# Fitting an antibody Fv to the strands and loops of ribosomal protein bL21

The binder covered a patch of β-strands and adjoining loops on bL21, a protein of the bacterial large ribosomal subunit. On this surface, valine, leucine and proline side chains lay among lysines, arginines and a few acidic residues.

Target sequence: MYAVVETGGKQYRVQEGDSLVVERLDAPADGEVALERVLLVADGETCKVGTPVVDGARVVARVEKHLRGPKVTVFTYKAKKNQHRKLGHRQELTRLRIEKIEG

Starting antibody Fv: VH: QVQLQQSGPRLVRPSQTLSLTCAISGDSVTNRLSAWSWIRQSPSRGLEWLGRTWFSARRLDDYAVSVKSRITVNPDTSRNQFTLQLNSVTPEDTALYYCARGYSEDERDIFPIDYWGQGTLVTVSS VL: QSALTQPASVSGSPGQSITISCTGTSSDVGLLFYLSWYQQHPDKAPKVLLYEVDVRASGVSSRFSGSKSGNTASLTISGLQAEDQADYHCSSDKLGLIIVFGGGTKLTVL

The predicted pose of the binder on its target:
Amino acid sequence: MYAVVETGGKQYRVQEGDSLVVERLDAPADGEVALERVLLVADGETCKVGTPVVDGARVVARVEKHLRGPKVTVFTYKAKKNQHRKLGHRQELTRLRIEKIEG
Amino acid sequence: QVQLQQSGPRLVRPSQTLSLTCAISGDSVTNRLSAWSWIRQSPSRGLEWLGRTWFSARRLDDYAVSVKSRITVNPDTSRNQFTLQLNSVTPEDTALYYCARGYSEDERDIFPIDYWGQGTLVTVSS
Amino acid sequence: QSALTQPASVSGSPGQSITISCTGTSSDVGLLFYLSWYQQHPDKAPKVLLYEVDVRASGVSSRFSGSKSGNTASLTISGLQAEDQADYHCSSDKLGLIIVFGGGTKLTVL
């Protein structure tokens, strides 16, 4: 059984027990979240396809940790006048454990 | 100075469990700046990361997809060591096994490997 | 088969510069997030040279440098020396979920 979920503008194929990393979610570490934009649920030979989401489906996950992605250096020619310091930007992310696929 | 000393059997029969131990000196298995990995090397596969255990607010484990169903990496805080348990081995699990420390110099969640154990050649054969 | 592709071997003469490539072979553009390079002499464990593409580990000569373009990372060794004869491995760390190694490159110093 697997589902395809959408969060942070990206899609992920998930199964129960998987870990994955998504855009930062507003939940505490070791907290539970529900991913409610479920685009597809496949269970053996049955497949529910969303239009755009599968009604009543959700994926329950646990927040394992919040973390940052790789540093990215950004420069813009016109923005140099107001931003003289080199800023390393790191994407804010959340690591999840998939606990249950419902629906 | 960090040292990793490996121990465990060098011959394991197919279908049995491979168990190896890595004793740590110069660091703590619960050090939040460190991650504790098992890596193996064979001529046909090269280096292959198997998994790790490490501590953030609580214990976290990461396992390679290829072995995820068969592997456990356990810390032992009382003996300051960590272990590899690989179930249901086949001859394809024959390799030189290393334990390794990854170390983060800051709050990043990356752990380049800076210390390796001496290696244990494990043969899986009847 | 590794998701990171390296040439099987490269060679060079003392004093020359050589480059070893490491290319992601998966459609996952994140395979090079935290790229590291390791040097391995015969019968010894690997030793980290670079991490985060281009950051030298402590005690590593400035003759070793790294770069990345698209889905390919490069290790460059300048002023090649006999002691540089070894195997070189790239690895990618996908935010702690998966760590993969390239197949390795044997460097021969002629």

Binder residues carry the prefix H: for the heavy chain or L: for the light chain and are numbered sequentially along each, while target residues have no prefix. All structures and outcomes came from computing and evaluating models of the interface, and none was measured.

In the starting model, the heavy chain reached E64, K65, L67, R90 and R95, with salt bridges from H:D109 to K65 and from H:D62 to R95. The light chain lay over S19, L20, V21, L67 and P70. Each trial made one substitution in the best design so far.

## Trial 1: L:G96S

L:G96, in CDR-L3, only grazed R95. Its replacement by serine was predicted to be neutral, and the starting design was retained. The serine found no consistent partner, while L:L95 lost its packing on V21 and L67 and H:R108 its packing on R90. These losses carried no evident cost in this background.

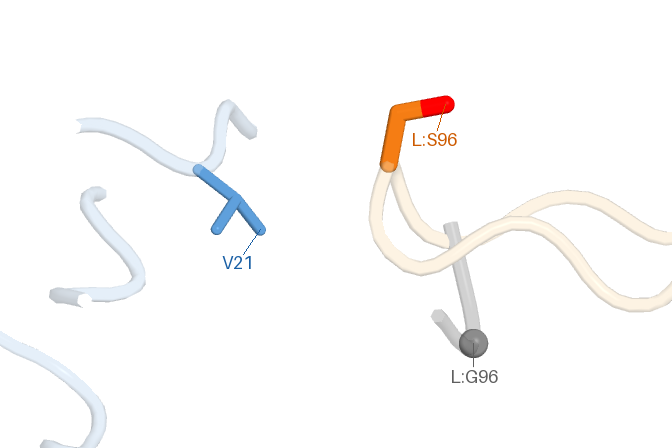
L:G96S near V21, with the old binder overlaid on the new pose, the old side chain in gray, the new one in orange and the target in blue. Here and below, any dashes link polar atoms that lie close in one sampled model; the discussion ignores those that don't recur across predictions.

## Trial 2: H:W54G

The tryptophan at H:54, in CDR-H2, rested against K65. Changing it to glycine reduced predicted binding, so the tryptophan stayed. The variant could not be placed reliably on the target. The likely cost was the loss of a broad ring against the lysine's hydrocarbon stem, although glycine may also have loosened the loop.

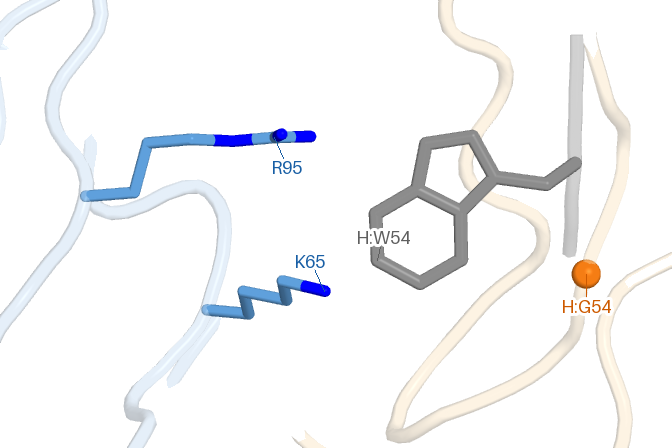
H:W54G with target residues K65 and R95.

## Trial 3: L:F33Y

L:F33, in CDR-L1, packed against P70, and tyrosine added a hydroxyl to its ring. Predicted binding was unchanged, and the substitution was not kept. The ring still met P70; elsewhere, the L:G96 backbone gained a hydrogen bond to R95 and L:L95 lost contact with L67. The hydroxyl apparently added little to a nonpolar contact.

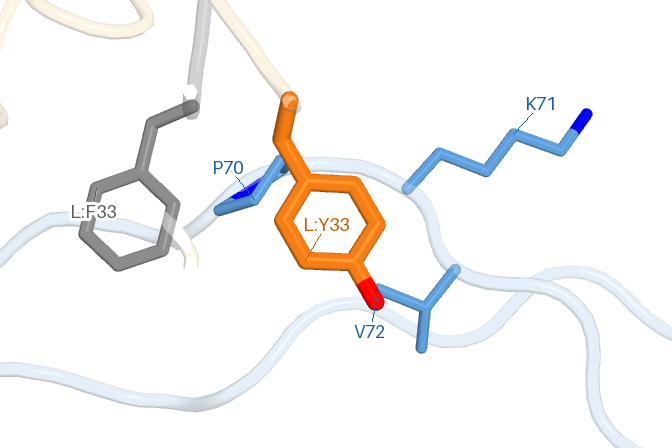
L:F33Y beside target residues P70, K71 and V72.

## Trial 4: L:Y34S

The neighboring L:Y34 also lay against P70. Shortening it to serine was predicted to be neutral, leaving the best design so far as it was. Serine made no persistent target contact, and L:L95 came away from V21 and L67. The aromatic ring therefore seemed dispensable in the starting design.

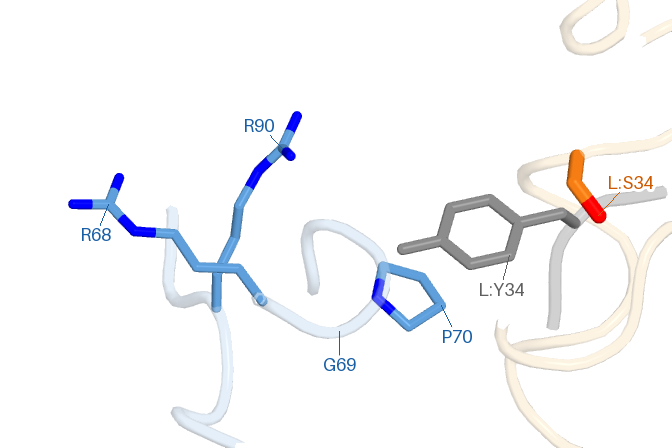
L:Y34S with target residues R68, G69, P70 and R90.

## Trial 5: H:D61P

H:D61, in CDR-H2, made only marginal contact with R95. Proline here was predicted to be strongly deleterious and was rejected. No dependable model of the complex emerged. So faint a contact could hardly explain the loss, but proline restricts the backbone and lacks an amide hydrogen, and it may have distorted the segment carrying H:L60 and H:D62.

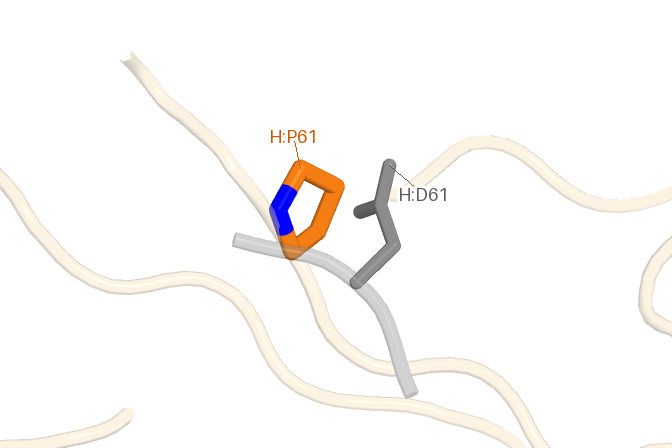
The site of H:D61P, with no target residue near enough to be drawn.

## Trial 6: H:D109P

In CDR-H3, H:D109 packed against K65 and L67 and formed a salt bridge with K65. With proline in its place, predicted binding was reduced, and the aspartate was retained. The variant's position on the target was uncertain. Removing a charge complementary to the lysine was a plausible cause, though its effect could not be separated from that of constraining the backbone.

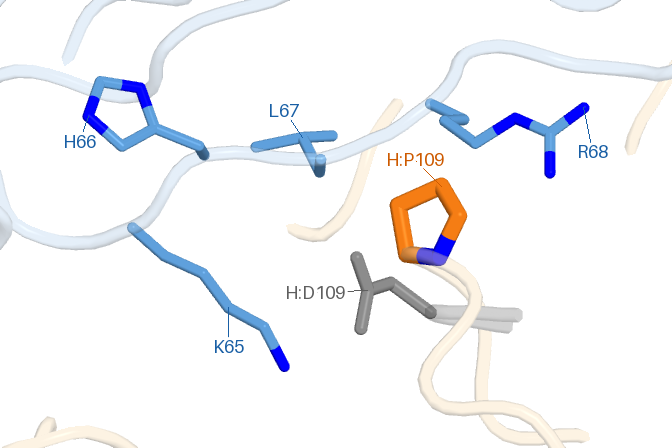
H:D109P alongside target residues K65, H66, L67 and R68.

## Trial 7: L:F33I

This trial exchanged the L:F33 ring, which lay on P70, for branched isoleucine. The substitution was predicted to be neutral and was not carried forward. Isoleucine preserved the P70 contact, and, as with tyrosine, the L:G96 backbone bonded to R95 while L:L95 left L67. The target's proline seemed to accept aromatic and aliphatic partners equally.

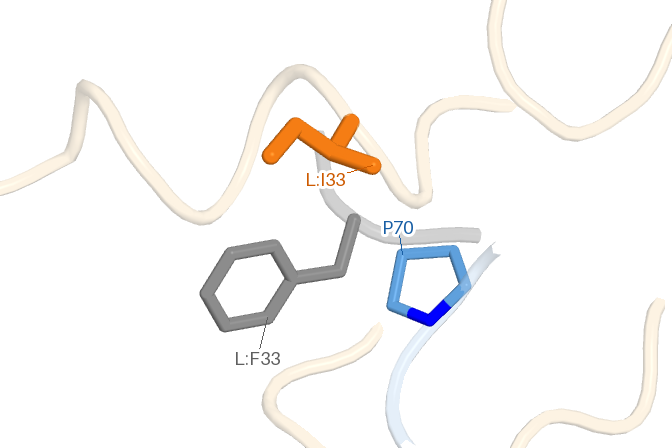
L:F33I next to target residue P70.

## Trial 8: L:L97H

L:L97, in CDR-L3, lay across the strand residues S19, L20 and V21. Histidine at this position was predicted to be deleterious, so leucine remained. The modelling gave no trustworthy arrangement from which to read new contacts. A flat, polar ring was probably a poorer match than leucine for this largely nonpolar patch.

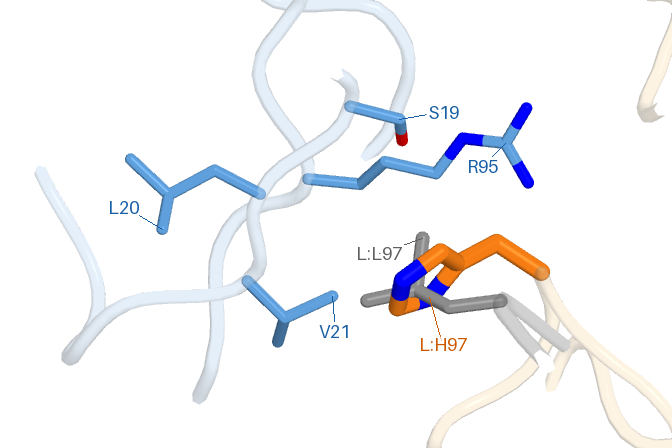
L:L97H with target residues S19, L20, V21 and R95.

## Trial 9: L:Y34H

Histidine was next placed at L:34, where tyrosine touched P70. Predicted binding remained unchanged, and so did the best design so far. The histidine had no stable target contact, and H:S56 stopped packing against K65. Together with the serine variant, this suggested that the starting interface depended little on L:Y34.

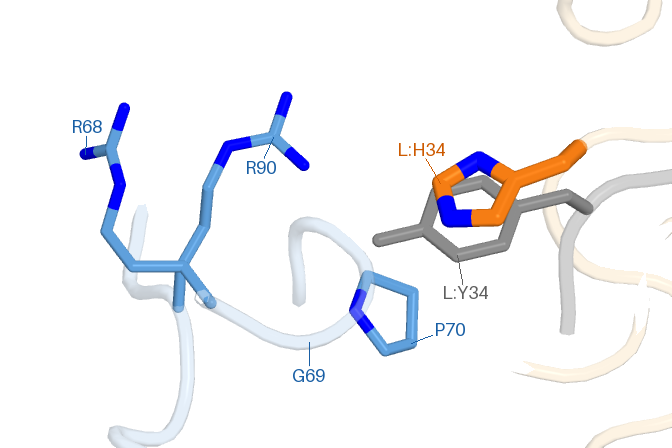
L:Y34H with target residues R68, G69, P70 and R90.

## Trial 10: L:L97D

Aspartate replaced L:L97, the leucine covering S19, L20 and V21. Predicted binding was greatly reduced, and the substitution was discarded. The complex could not be modelled with confidence. Burying a carboxylate against nonpolar groups strips away its water without compensation, which would explain why aspartate fared even worse than histidine.

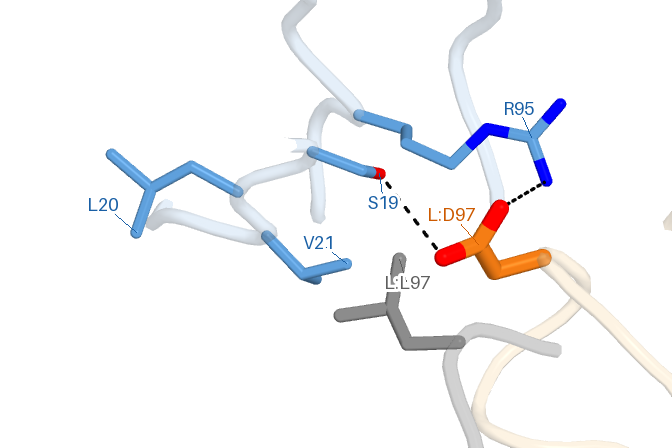
L:L97D with target residues S19, L20, V21 and R95.

## Trial 11: H:E107P

H:E107, in CDR-H3, had no lasting contact with the target. Its conversion to proline was predicted to be strongly beneficial, and the variant became the best design so far.

The backbone of H:P107 accepted a hydrogen bond from K65, H:D106 gained a salt bridge with R68, and H:S56 bonded to the E64 backbone while giving up its packing on K65. H:R108 left the similarly charged R90, although H:R58 came close to another positive residue, R62. Such widespread changes suggested that proline favored a loop shape that seated the heavy chain better. Unlike the prolines at H:61 and H:109, it replaced a residue that had been doing nothing evident at the interface.

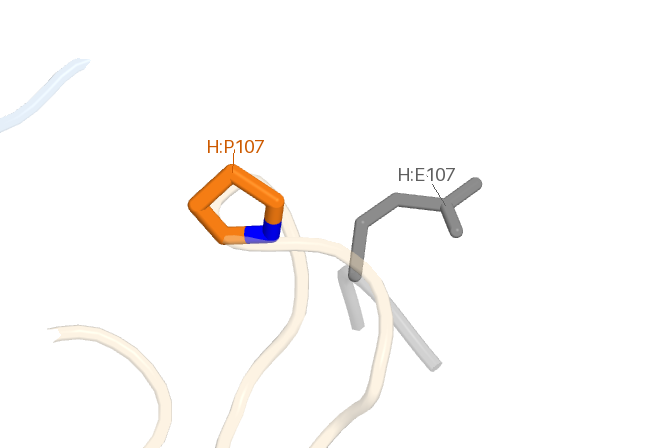
The site of H:E107P, with no target residue near enough to be drawn.

## Trial 12: H:L60I

In the design carrying H:E107P, the CDR-H2 residue H:L60 packed against E64. Substituting its isomer isoleucine improved predicted binding, and the change was carried forward. The E64 contact persisted, and the adjacent H:D61 backbone gained a hydrogen bond to R97. Isoleucine branches closer to the backbone and favors extended conformations, so it may have positioned its neighbor for that bond.

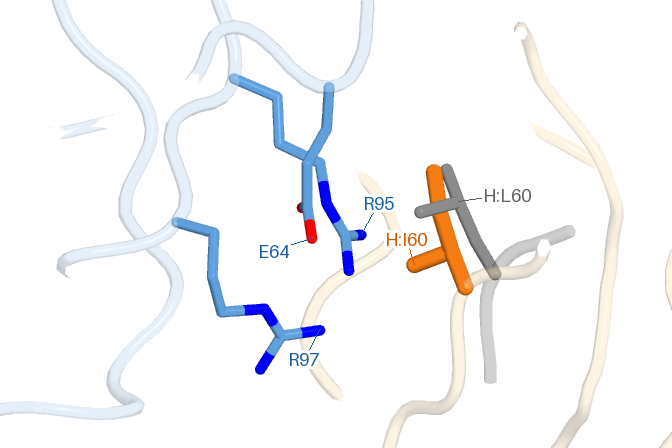
H:L60I with target residues E64, R95 and R97.

## Trial 13: H:I60D

The newly installed H:I60, resting on E64, was changed to aspartate. This was predicted to be strongly deleterious, and isoleucine was kept. Aspartate formed a salt bridge with R62 but still lay against E64, bringing negative charges together. Repulsion and the loss of the nonpolar surface offered by leucine or isoleucine probably outweighed the new ion pair.

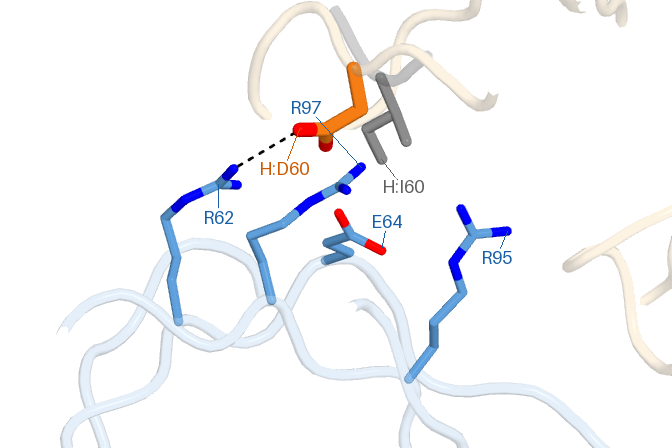
H:I60D among target residues R62, E64, R95 and R97.

## Trial 14: L:L95Y

In the best design so far, L:L95 of CDR-L3 touched V21 and L93. Tyrosine in its place was predicted to be beneficial and was adopted. It retained those contacts, extended to L67, G69 and P70, and made a backbone hydrogen bond to R95. Meanwhile, L:F33 lost its contact with P70, and L:G96 its backbone bond to R95. The larger side chain probably more than compensated by spanning the nonpolar surface from the strands to the loop.

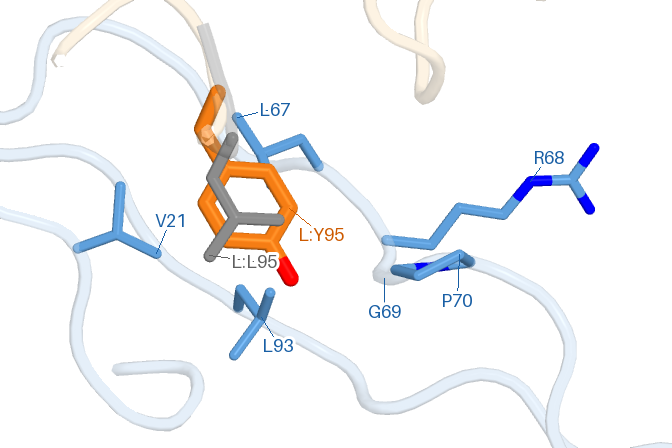
L:L95Y with target residues V21, L67, R68, G69, P70 and L93.

## Trial 15: L:G96S

L:G96, now next to L:Y95, lightly brushed R95 and was again replaced by serine. This time predicted binding was reduced, so glycine stayed. The serine backbone bonded to R95 and H:W54 packed against that arginine, but L:Y95 lost its own backbone bond to it. Serine had disturbed position L:95 in both trials, and the disturbance apparently mattered more once tyrosine was there.

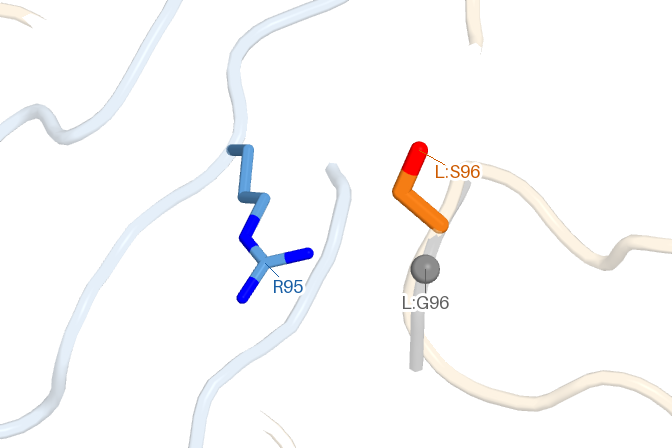
L:G96S beside target residue R95.

## The design with H:L60I, H:E107P and L:L95Y

The best design overall was that of trial 14. Its predicted binding was greatly improved over the start, and its interface was modelled with confidence.

Final sequences: VH: QVQLQQSGPRLVRPSQTLSLTCAISGDSVTNRLSAWSWIRQSPSRGLEWLGRTWFSARRIDDYAVSVKSRITVNPDTSRNQFTLQLNSVTPEDTALYYCARGYSEDPRDIFPIDYWGQGTLVTVSS VL: QSALTQPASVSGSPGQSITISCTGTSSDVGLLFYLSWYQQHPDKAPKVLLYEVDVRASGVSSRFSGSKSGNTASLTISGLQAEDQADYHCSSDKYGLIIVFGGGTKLTVL

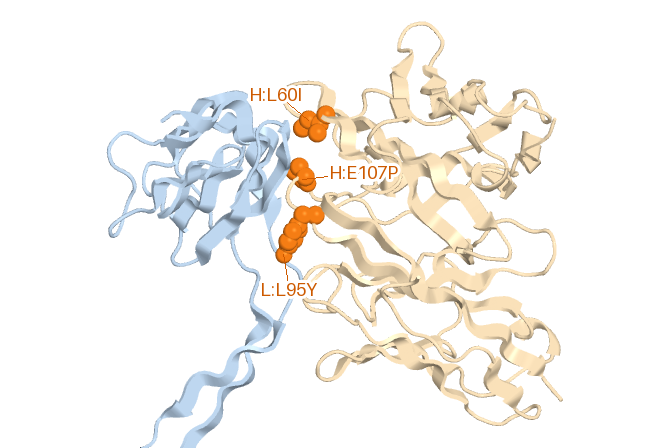
The final complex, with the target in pale blue, the binder in pale orange and the side chains changed by H:L60I, H:E107P and L:L95Y as orange spheres.

## What bL21 wanted from a binder

On the nonpolar patch, the predictions favored tyrosine at L:95, reaching from V21 and L93 to P70, and leucine at L:97 over S19 to V21, with glycine between them. Along the charged strand, they favored tryptophan at H:54 against K65, isoleucine at H:60 against E64, and proline at H:107, probably to shape CDR-H3. Acidic side chains complemented the target's arginines in the final model: H:D106 and H:D109 paired with R68, H:D62 with R95, and L:E52 with R90.

The predictions disfavored polar or charged residues at L:97, an acid at H:60, loss of the H:54 ring, proline at H:61 or H:109, and serine at L:96 beside L:Y95. L:33 and L:34 tolerated the substitutions tried, but only the starting background was tested. In the final model L:Y34 formed hydrogen bonds to the backbone of R68 and G69, so its earlier tolerance might not carry over.